# Mutating a nanobody against a Bodo saltans protein

The target is a heavy metal-binding domain-containing protein from Bodo saltans, possibly just one domain of it. The site spans several strands and neighbouring loops, mixing nonpolar side chains with polar and positively charged ones.

Target sequence: MGNVPPSGFTLPTQVGRVTVSTRSEPIGAFAVQREVGLVFGSSRAYNSQERGTGPQVHINEALQMMVAEAEKLGANAILSVHVEFKDYGQQWAICQVYGTATLVGPR

Starting nanobody: QVQLQESGGGLVQAGGSLRLSCAASGSLSSFNVVGWYRQAPGKQRELVAVIINDRAYYADSVKGRFTISRDNAKNTVYLQMDSLRPEDTAVYYCNAKLGPLSEEQYWGQGTQVTVSS

Predicted structure:
């Protein structure tokens, strides 16, 4: 299982007022003005043997929690985002996400 | 998808004022980054002012003279330009993005501002 995400899903680039990116730096005329913290999100545990629900639902649940924490810190972007799936006994799994919450603005 | 159209440019004497408008063909409410850039002949396009979420930022060269605002009900972004100088002469472009790291962005066609001494 490891840290390799399942195929067939996407990460949204904008979740509400917070940009979510695997990049470590902004692009164009923007830069990190302040790093405000490391933020995490997790799905609820789900039955990994159940058909019909793809991994995207669990990724989205984890992302929403991570974004909520970033908003509490006043961030407008989360950089270096990682998605991990953890299995428990071949029946249950959790999707976890984490990244660096930042305030991005012009250079 | 959104189309942006600038207006309000023109010829003005140094010390004068202009107000630029940027009208969107659709809702701007989902665009967390809206701004104004300018490009003078032979120079690179440069950021003039931007709103990220609810906070405005300005280039040092225009701070205190220019004010950016947005009116989501009218789907319009404004740039109030006071105490204009000949160095402000440029084509001014409106820009919108979903967020500050978004690669997808929308530009207007530009409006010429010419400041005579």
């Amino acid at each position: 299982m490891g840290n390799v995400p399942p195929s067939g899903f996407t990460l949204p680039t904008q979740v509400g007022r917070v940009t979510v990116s695997t990049r470590s730096e902004p692009i164009g005329a923007f830069a990190v003005q302040r790093e405000v913290g490391l933020v995490f999100g997790s799905s609820r545990a789900y039955n990994s043997q159940e058909r019909g629900t793809g991994p995207q639902v669990h990724i989205n649940e984890a992302l929403q929690m991570m974004v909520a924490e970033a908003e509490k810190l006043g961030a407008n972007a989360i950089l270096s985002v990682h998605v991990e799936f953890k299995d428990y006994g071949q029946q249950w799994a959790i999707c976890q996400v984490y990244g660096t919450a930042t305030l991005v603005g012009p250079r | 998808q959104v189309q942006l159209q600038e207006s309000g440019g023109g010829l003005v004497q140094a010390g004068g004022s202009l107000r630029l408008s940027c009208a969107a063909s659709g809702s701007l409410s989902s665009f967390n980054v809206v701004g104004w850039y300018r490009q003078a002949p032979g120079k690179q396009r440069e950021l003039v002012a931007v709103i990220i979420n609810d906070r405005a930022y300005y280039a040092d060269s225009v701070k205190g003279r220019f004010t950016i605002s947005r009116d989501n009900a009218k789907n319009t972004v404004y740039l109030q330009m006071d105490s204009l100088r000949p160095e402000d002469t440029a084509v001014y472009y409106c820009n919108a993005k979903l967020g500050p790291l978004s690669e997808e962005q929308y530009w207007g066609q530009g409006t010429q501002v010419t400041v005579s001494s």

Every structure and every change in binding here is computed, not measured. Numbering is sequential along each chain, with no antibody scheme. Mutations are always in the nanobody, and the residues they touch are the target's. Each design is built on and compared with the incumbent, the best so far.

## Val33Pro and Leu101Ala

Val33 in CDR1 grazes Phe30, while Leu101 in CDR3 rests on Thr19, Arg23, Pro26 and Leu79. What is the predicted effect on binding?

Result: Decline, and a steep one. No reliable pose emerges. Alanine probably leaves a gap, though proline could also distort CDR1.

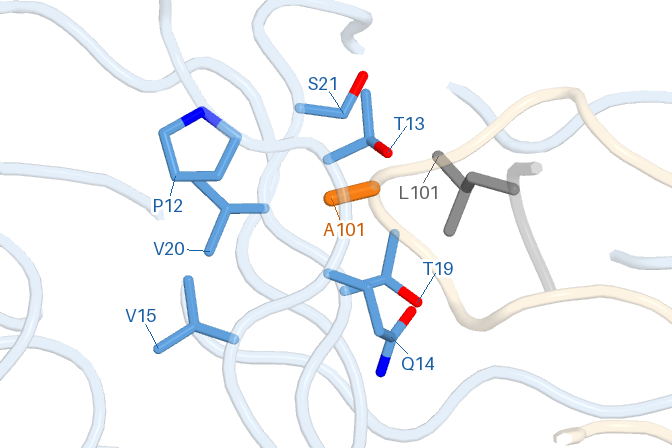
Leu101Ala, overlaid on the earlier pose near target Gln14, Thr19 and Ser21, with the old side chain gray, the new orange and the target's residues blue. Only one of the repeated predictions is pictured each time, with dashes for its possible hydrogen bonds; the text goes by what most predictions agree on, which may be fewer bonds.

## Asn53Asp and Leu98Thr

Asn53 in CDR2 lies against Arg17, and Leu98 in CDR3 brushes Gln14. Should we expect binding to stay intact or change?

Result: Change, much for the worse, with no dependable pose. A negative charge near arginine looks attractive, but any benefit fails to carry this pair.

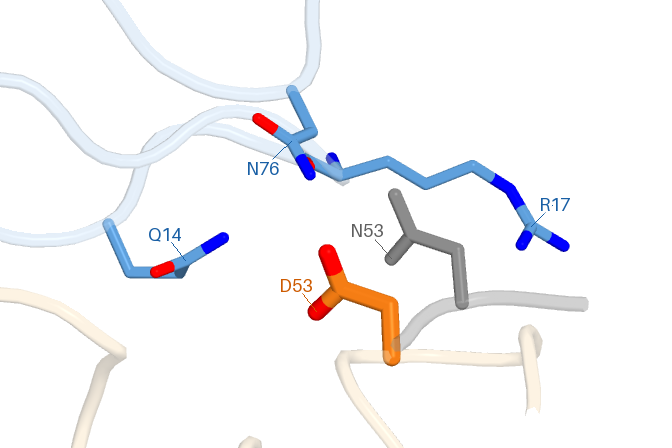
Asn53Asp with target Gln14, Arg17 and Asn76.

## Tyr57Phe and Leu101Gly

Tyr57 in CDR2 sits on Pro106, and Leu101 covers its patch around Pro26. Would this be a step backward?

Result: Yes, predicted binding worsens sharply, and placement is uncertain. Losing leucine's whole side chain seems costlier than losing tyrosine's hydroxyl, but neither is tested alone.

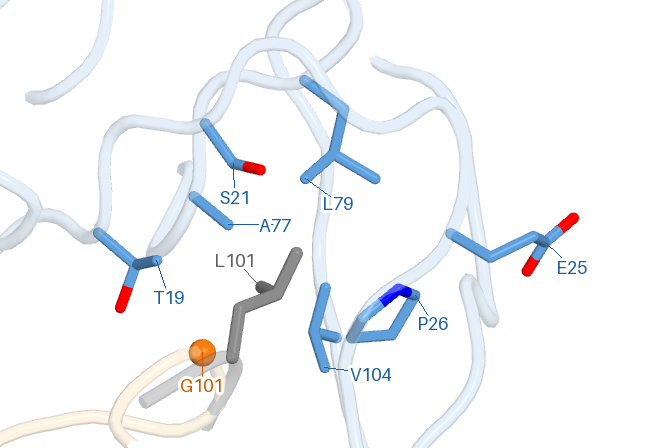
Leu101Gly with target Thr19, Pro26 and Leu79.

## Asn53Trp

Only Asn53, the neighbour of target Arg17, changes. What verdict describes the modelled consequence?

Result: Decline, a large one. No convincing complex forms, suggesting that this position cannot accommodate a bulky ring or needs its amide.

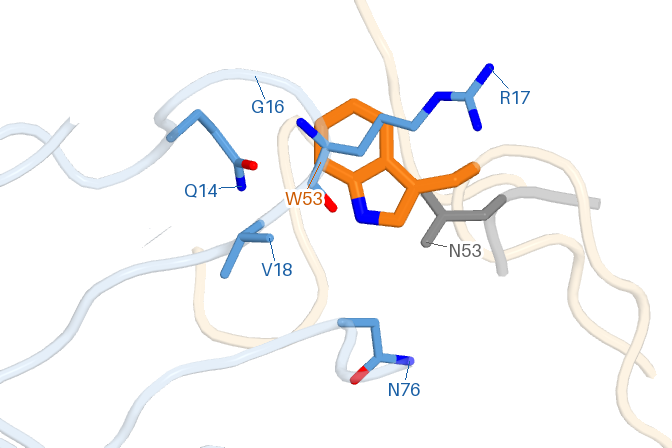
Asn53Trp with target Gly16, Arg17 and Asn76.

## Tyr57His and Pro100Val

Tyr57 meets Pro106, while Pro100 in CDR3 touches Thr19 and Val104. Is binding predicted to hold steady or shift?

Result: Shift, for the better, and this becomes the incumbent. His57 stays on Pro106. Val100 packs against Asn76 and Val104 and makes a backbone hydrogen bond to Thr19, while nanobody Val33 and Lys97 settle onto target Phe30. Valine has the backbone NH that proline lacks, which may explain the gain, though histidine could contribute.

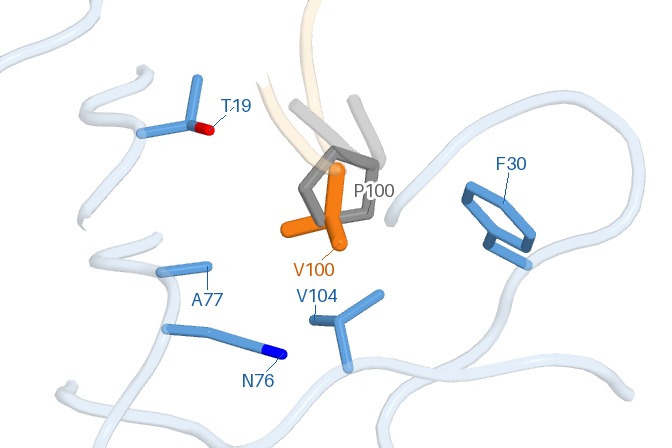
Pro100Val with target Thr19, Asn76 and Val104.

## Val100Ile and Glu103Asp

Val100 bonds to Thr19, and Glu103 in CDR3 forms a salt bridge with Arg23 and touches Ile27. Does this pair set the binder back?

Result: Yes, computed binding worsens. Ile100 keeps the bond and reaches Phe30, but Asp103 has no stable partner, perhaps being too short. Nanobody Val33 and Lys97 also leave Phe30, and Leu101 leaves target Leu79.

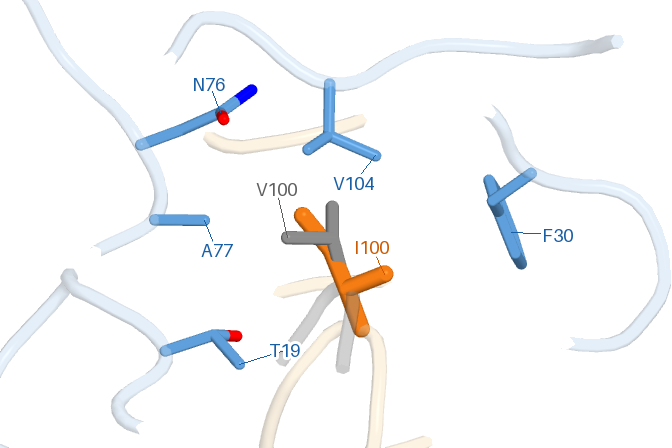
Val100Ile with target Thr19, Phe30 and Val104.

## His57Leu and Leu101Ile

His57 rests on Pro106, and Leu101 now contacts Thr19, Ser21, Pro26, Ala77 and Leu79. What is the prediction?

Result: Decline, and severe, without a trustworthy pose. Isoleucine branches closer to the backbone than leucine and may fit poorly, or the ring at 57 may be missed.

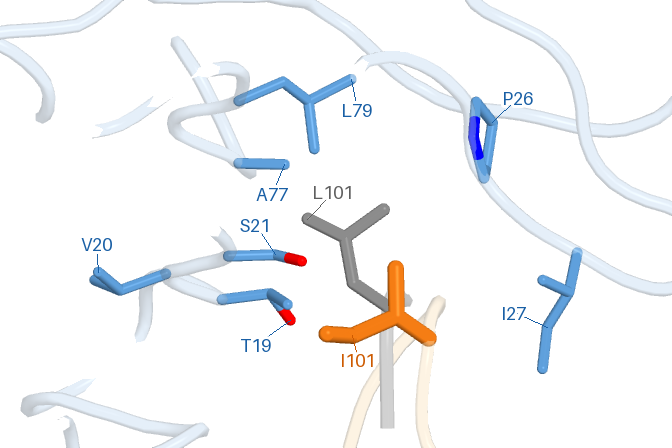
Leu101Ile with target Thr19, Pro26 and Leu79.

## Val50Arg and Leu98Phe

Val50 in CDR2 touches Phe30 and Pro106, and Leu98 lies against Gln14. Should we expect binding to be preserved or altered?

Result: Altered, greatly for the worse. The nanobody cannot be placed reliably. A long, charged arginine plausibly suits those nonpolar partners badly, though phenylalanine may share the blame.

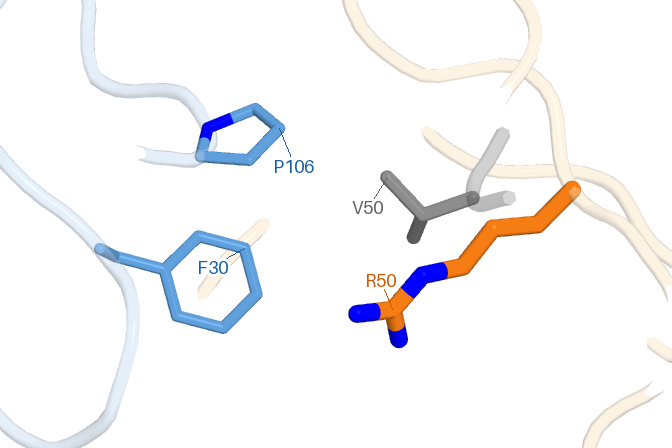
Val50Arg with target Phe30 and Pro106.

## Val100Phe and Leu101Tyr

These neighbours flank Thr19, with Val100 toward Val104 and Leu101 toward Pro26. Would two aromatic rings be a step backward?

Result: Yes, modelled binding worsens. Phe100 adds Phe30 and Ala77, while Tyr101 reaches Arg23 and Ile27 and hydrogen-bonds to the backbone of Glu25. However, nanobody Glu103 loses its salt bridge to Arg23, which may offset the wider contact.

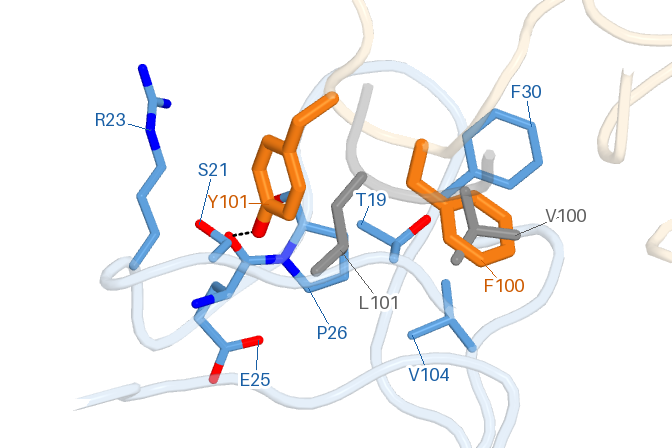
Val100Phe and Leu101Tyr with target Thr19, Arg23, Glu25 and Phe30.

## Ile52Ser and Asn53Ala

Ile52 in CDR2 skims Phe30, Asn76 and Val104 through Pro106. Asn53 now hydrogen-bonds with Arg17. Which word sums up the computed effect?

Result: Decline, by a wide margin, with no credible pose. Trimming both probably removes nonpolar cover and a polar anchor together.

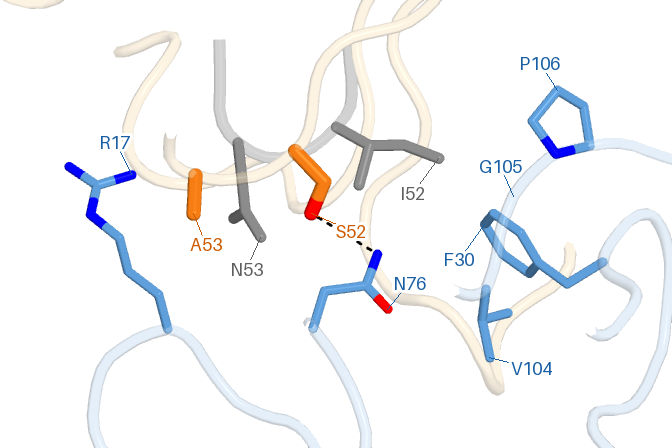
Ile52Ser and Asn53Ala with target Arg17, Phe30 and Pro106.

## Leu98Asn and Val100Tyr

Leu98 touches Gln14, and Val100 sits by Thr19, Asn76 and Val104. Is binding expected to remain as it is or move?

Result: Move, far in the worse direction, leaving the pose unresolved. Tyrosine may crowd a space that suits valine, although asparagine's part is unknown.

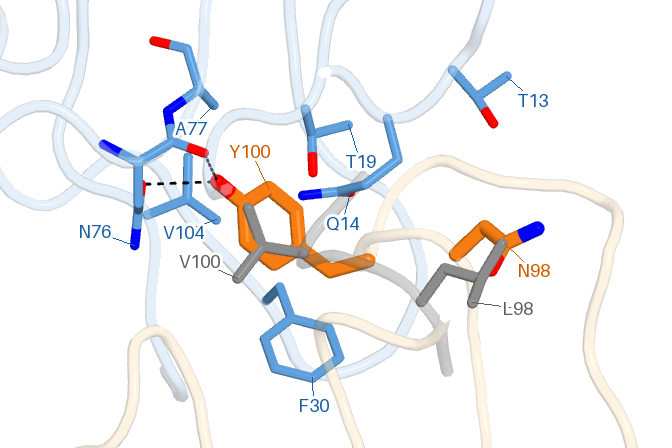
Leu98Asn and Val100Tyr with target Gln14, Thr19 and Val104.

## Val33Tyr and Asp54Ser

Val33 lies on Phe30, and Asp54 in CDR2 forms a salt bridge with Arg17. Does the binder lose ground?

Result: Yes, a great deal in the prediction. Tyr33 still meets Phe30, but Ser54 only grazes Arg17. Other contacts reshuffle, with nanobody Val50 and Lys97 leaving Phe30 and Val100 joining it. Both the lost charge and the added bulk are plausible causes.

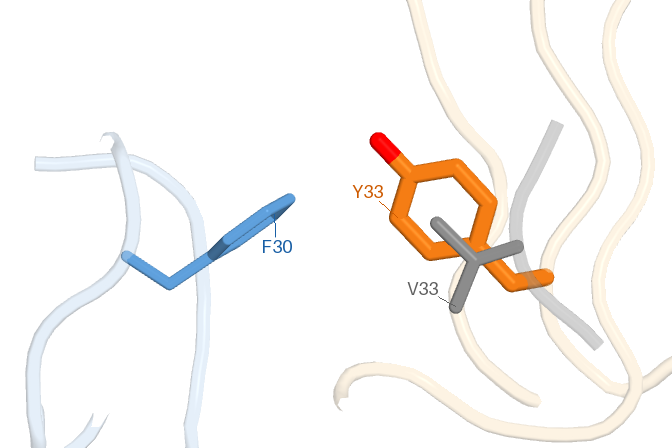
Val33Tyr with target Phe30.

## Leu101His and Glu103Met

Leu101 covers the patch around Pro26 and Leu79, and Glu103 pairs with Arg23. What happens to predicted binding?

Result: Decline, a heavy one, with no settled pose. A polar ring replaces leucine and a charge disappears, and either could be responsible.

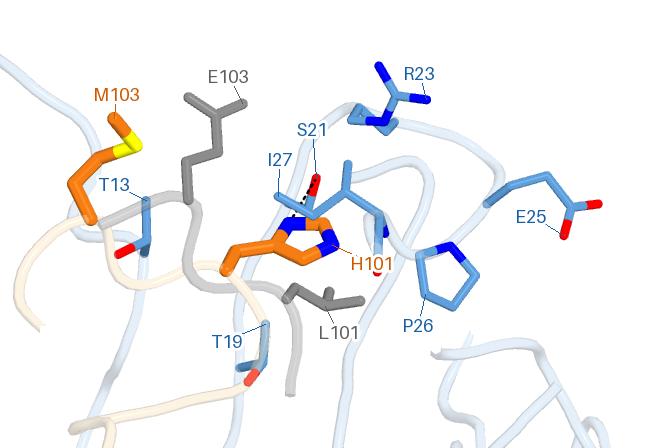
Leu101His and Glu103Met with target Thr19, Arg23 and Pro26.

## Ile52Val and His57Asn

Ile52 lightly touches the surface around Phe30 and Pro106, and His57 leans on Pro106. Should we expect binding to stay intact or change?

Result: Change, markedly for the worse. The placement is unreliable, perhaps because two smaller side chains leave Pro106 poorly covered.

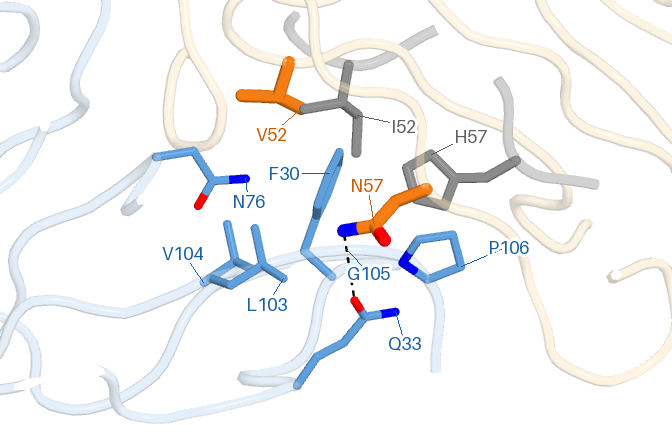
Ile52Val and His57Asn with target Phe30, Val104 and Pro106.

## Leu98Glu

Leu98 rests against Gln14. Would a negative charge here be a step backward?

Result: No, a predicted step forward, and the new incumbent. Glu98 still packs against Gln14, while nanobody Val100 gains target Phe30 and Val50 loses it. Glutamate may suit this polar neighbour, but the contacts do not clearly explain the gain.

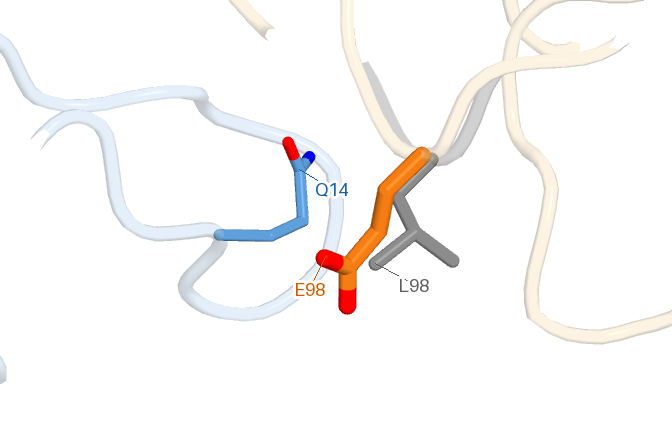
Leu98Glu with target Gln14.

## Glu98Phe and Gly99Tyr

Glu98 touches Gln14, to which Gly99 in CDR3 makes a backbone hydrogen bond. What word describes the modelled consequence?

Result: Decline, a deep one, without a believable pose. Two rings may overcrowd the loop where glycine allows a close approach.

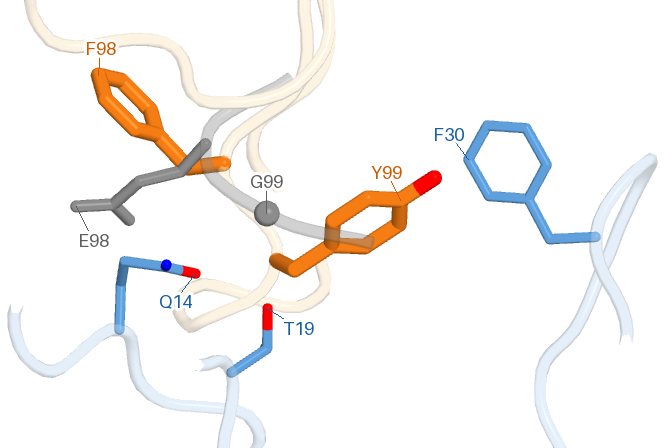
Glu98Phe and Gly99Tyr, overlaid on the earlier pose, with target Gln14, Thr19 and Phe30.

## Glu98Ile and Gly99Val

The same two contacts with Gln14 are at stake, now with branched side chains. Is binding predicted to hold or shift?

Result: Shift, much for the worse. Both touch Gln14 and Val99 reaches Thr19, but the backbone bond at 99 disappears. Nanobody Asn32 also loses its bond to target Gly16, and Val33 and Lys97 leave Phe30. The loop may need glycine's compactness or flexibility.

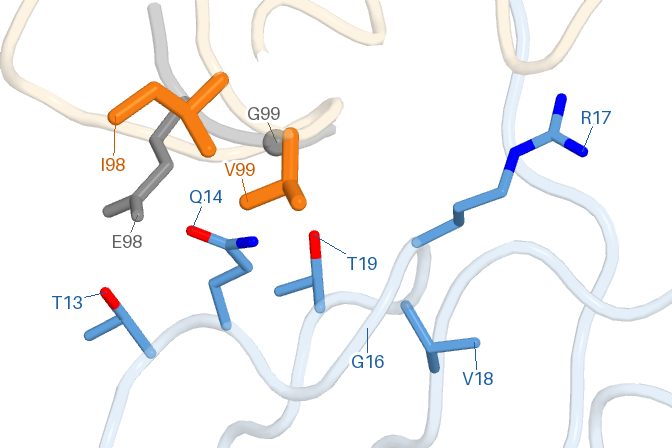
Glu98Ile and Gly99Val with target Gln14, Gly16 and Thr19.

## Ser102His

Ser102 in CDR3 makes only glancing contact with Pro12, Gln14 and Thr19. Does enlarging it set the binder back?

Result: Yes, computed binding worsens greatly. His102 hydrogen-bonds to Tyr88, outside the original site, while nanobody Asn32 and Gly99 lose their bonds to target Gly16 and Gln14. The ring seems to displace the binder, so a light contact need not mean spare room.

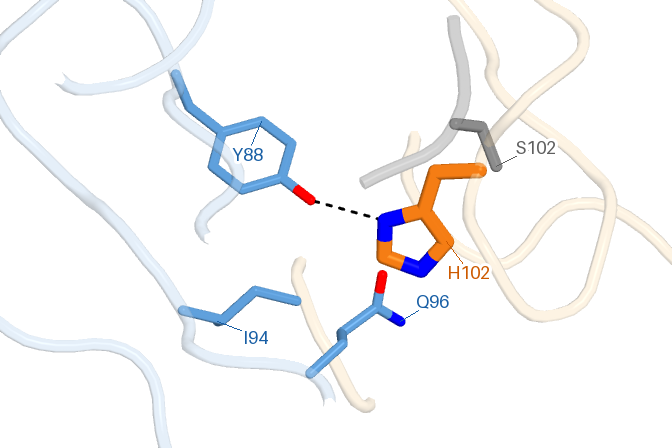
Ser102His, with the old binder overlaid on the new pose, near target Tyr88, Ile94 and Gln96.

## Asn32Leu and Arg55Ile

Asn32 in CDR1 hydrogen-bonds to the backbone of Gly16, and Arg55 in CDR2 has no lasting target contact. What is the predicted effect?

Result: Improvement, and both mutations are kept. Leu32 trades the hydrogen bond for packing against Arg17, while Ile55 makes no lasting contact either. Leucine may suit arginine's aliphatic stem, and removing a positive charge may ease repulsion, but their shares cannot be separated.

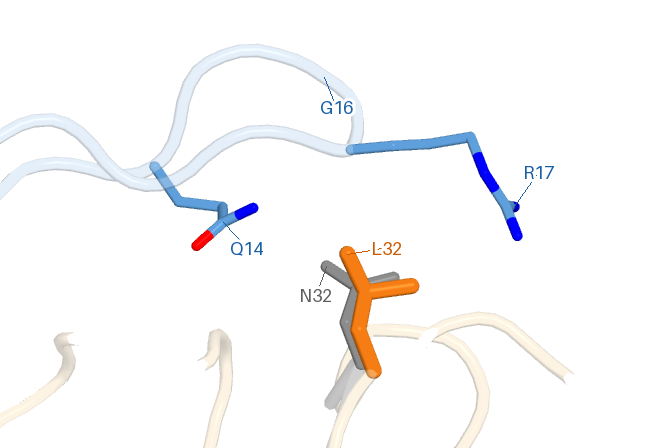
Asn32Leu with target Gln14, Gly16 and Arg17.

## What this target wants from a binder

The best design carries Asn32Leu, Arg55Ile, Tyr57His, Leu98Glu and Pro100Val. It has a confidently modelled interface and is predicted to bind far better than the starting nanobody.

Final sequence: QVQLQESGGGLVQAGGSLRLSCAASGSLSSFLVVGWYRQAPGKQRELVAVIINDIAHYADSVKGRFTISRDNAKNTVYLQMDSLRPEDTAVYYCNAKEGVLSEEQYWGQGTQVTVSS

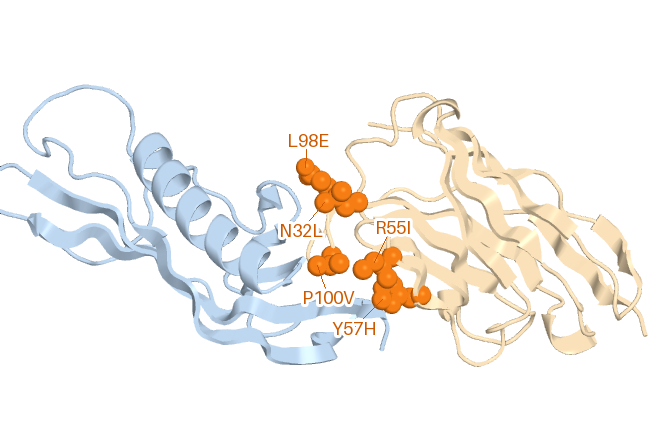
The final complex, with the target pale blue, the binder pale orange and side chains that differ from the start as orange spheres.

In CDR3, the predictions favor valine at 100, bonding through its backbone to target Thr19, and leucine at 101, covering target Pro26, Ala77 and Leu79. Beside target Gln14 they favor glutamate at 98, glycine at 99 and a small serine at 102. Nanobody Glu103 is worth keeping, although it ends up against target Pro12 without its earlier salt bridge.

Around target Arg17, they favor nonpolar Leu32, compact polar Asn53 and acidic Asp54. Nanobody Val33 and Lys97 cover target Phe30, while framework Leu47, Val50 and the His57 ring cover target Pro106.

The clearest things to avoid are tryptophan at 53 and histidine at 102, each tested alone. Paired mutations also argue, less firmly, against replacing the nanobody's Gly99 or Leu101, enlarging Val100, shrinking Ile52, putting a charge at 50 or removing the one at 54.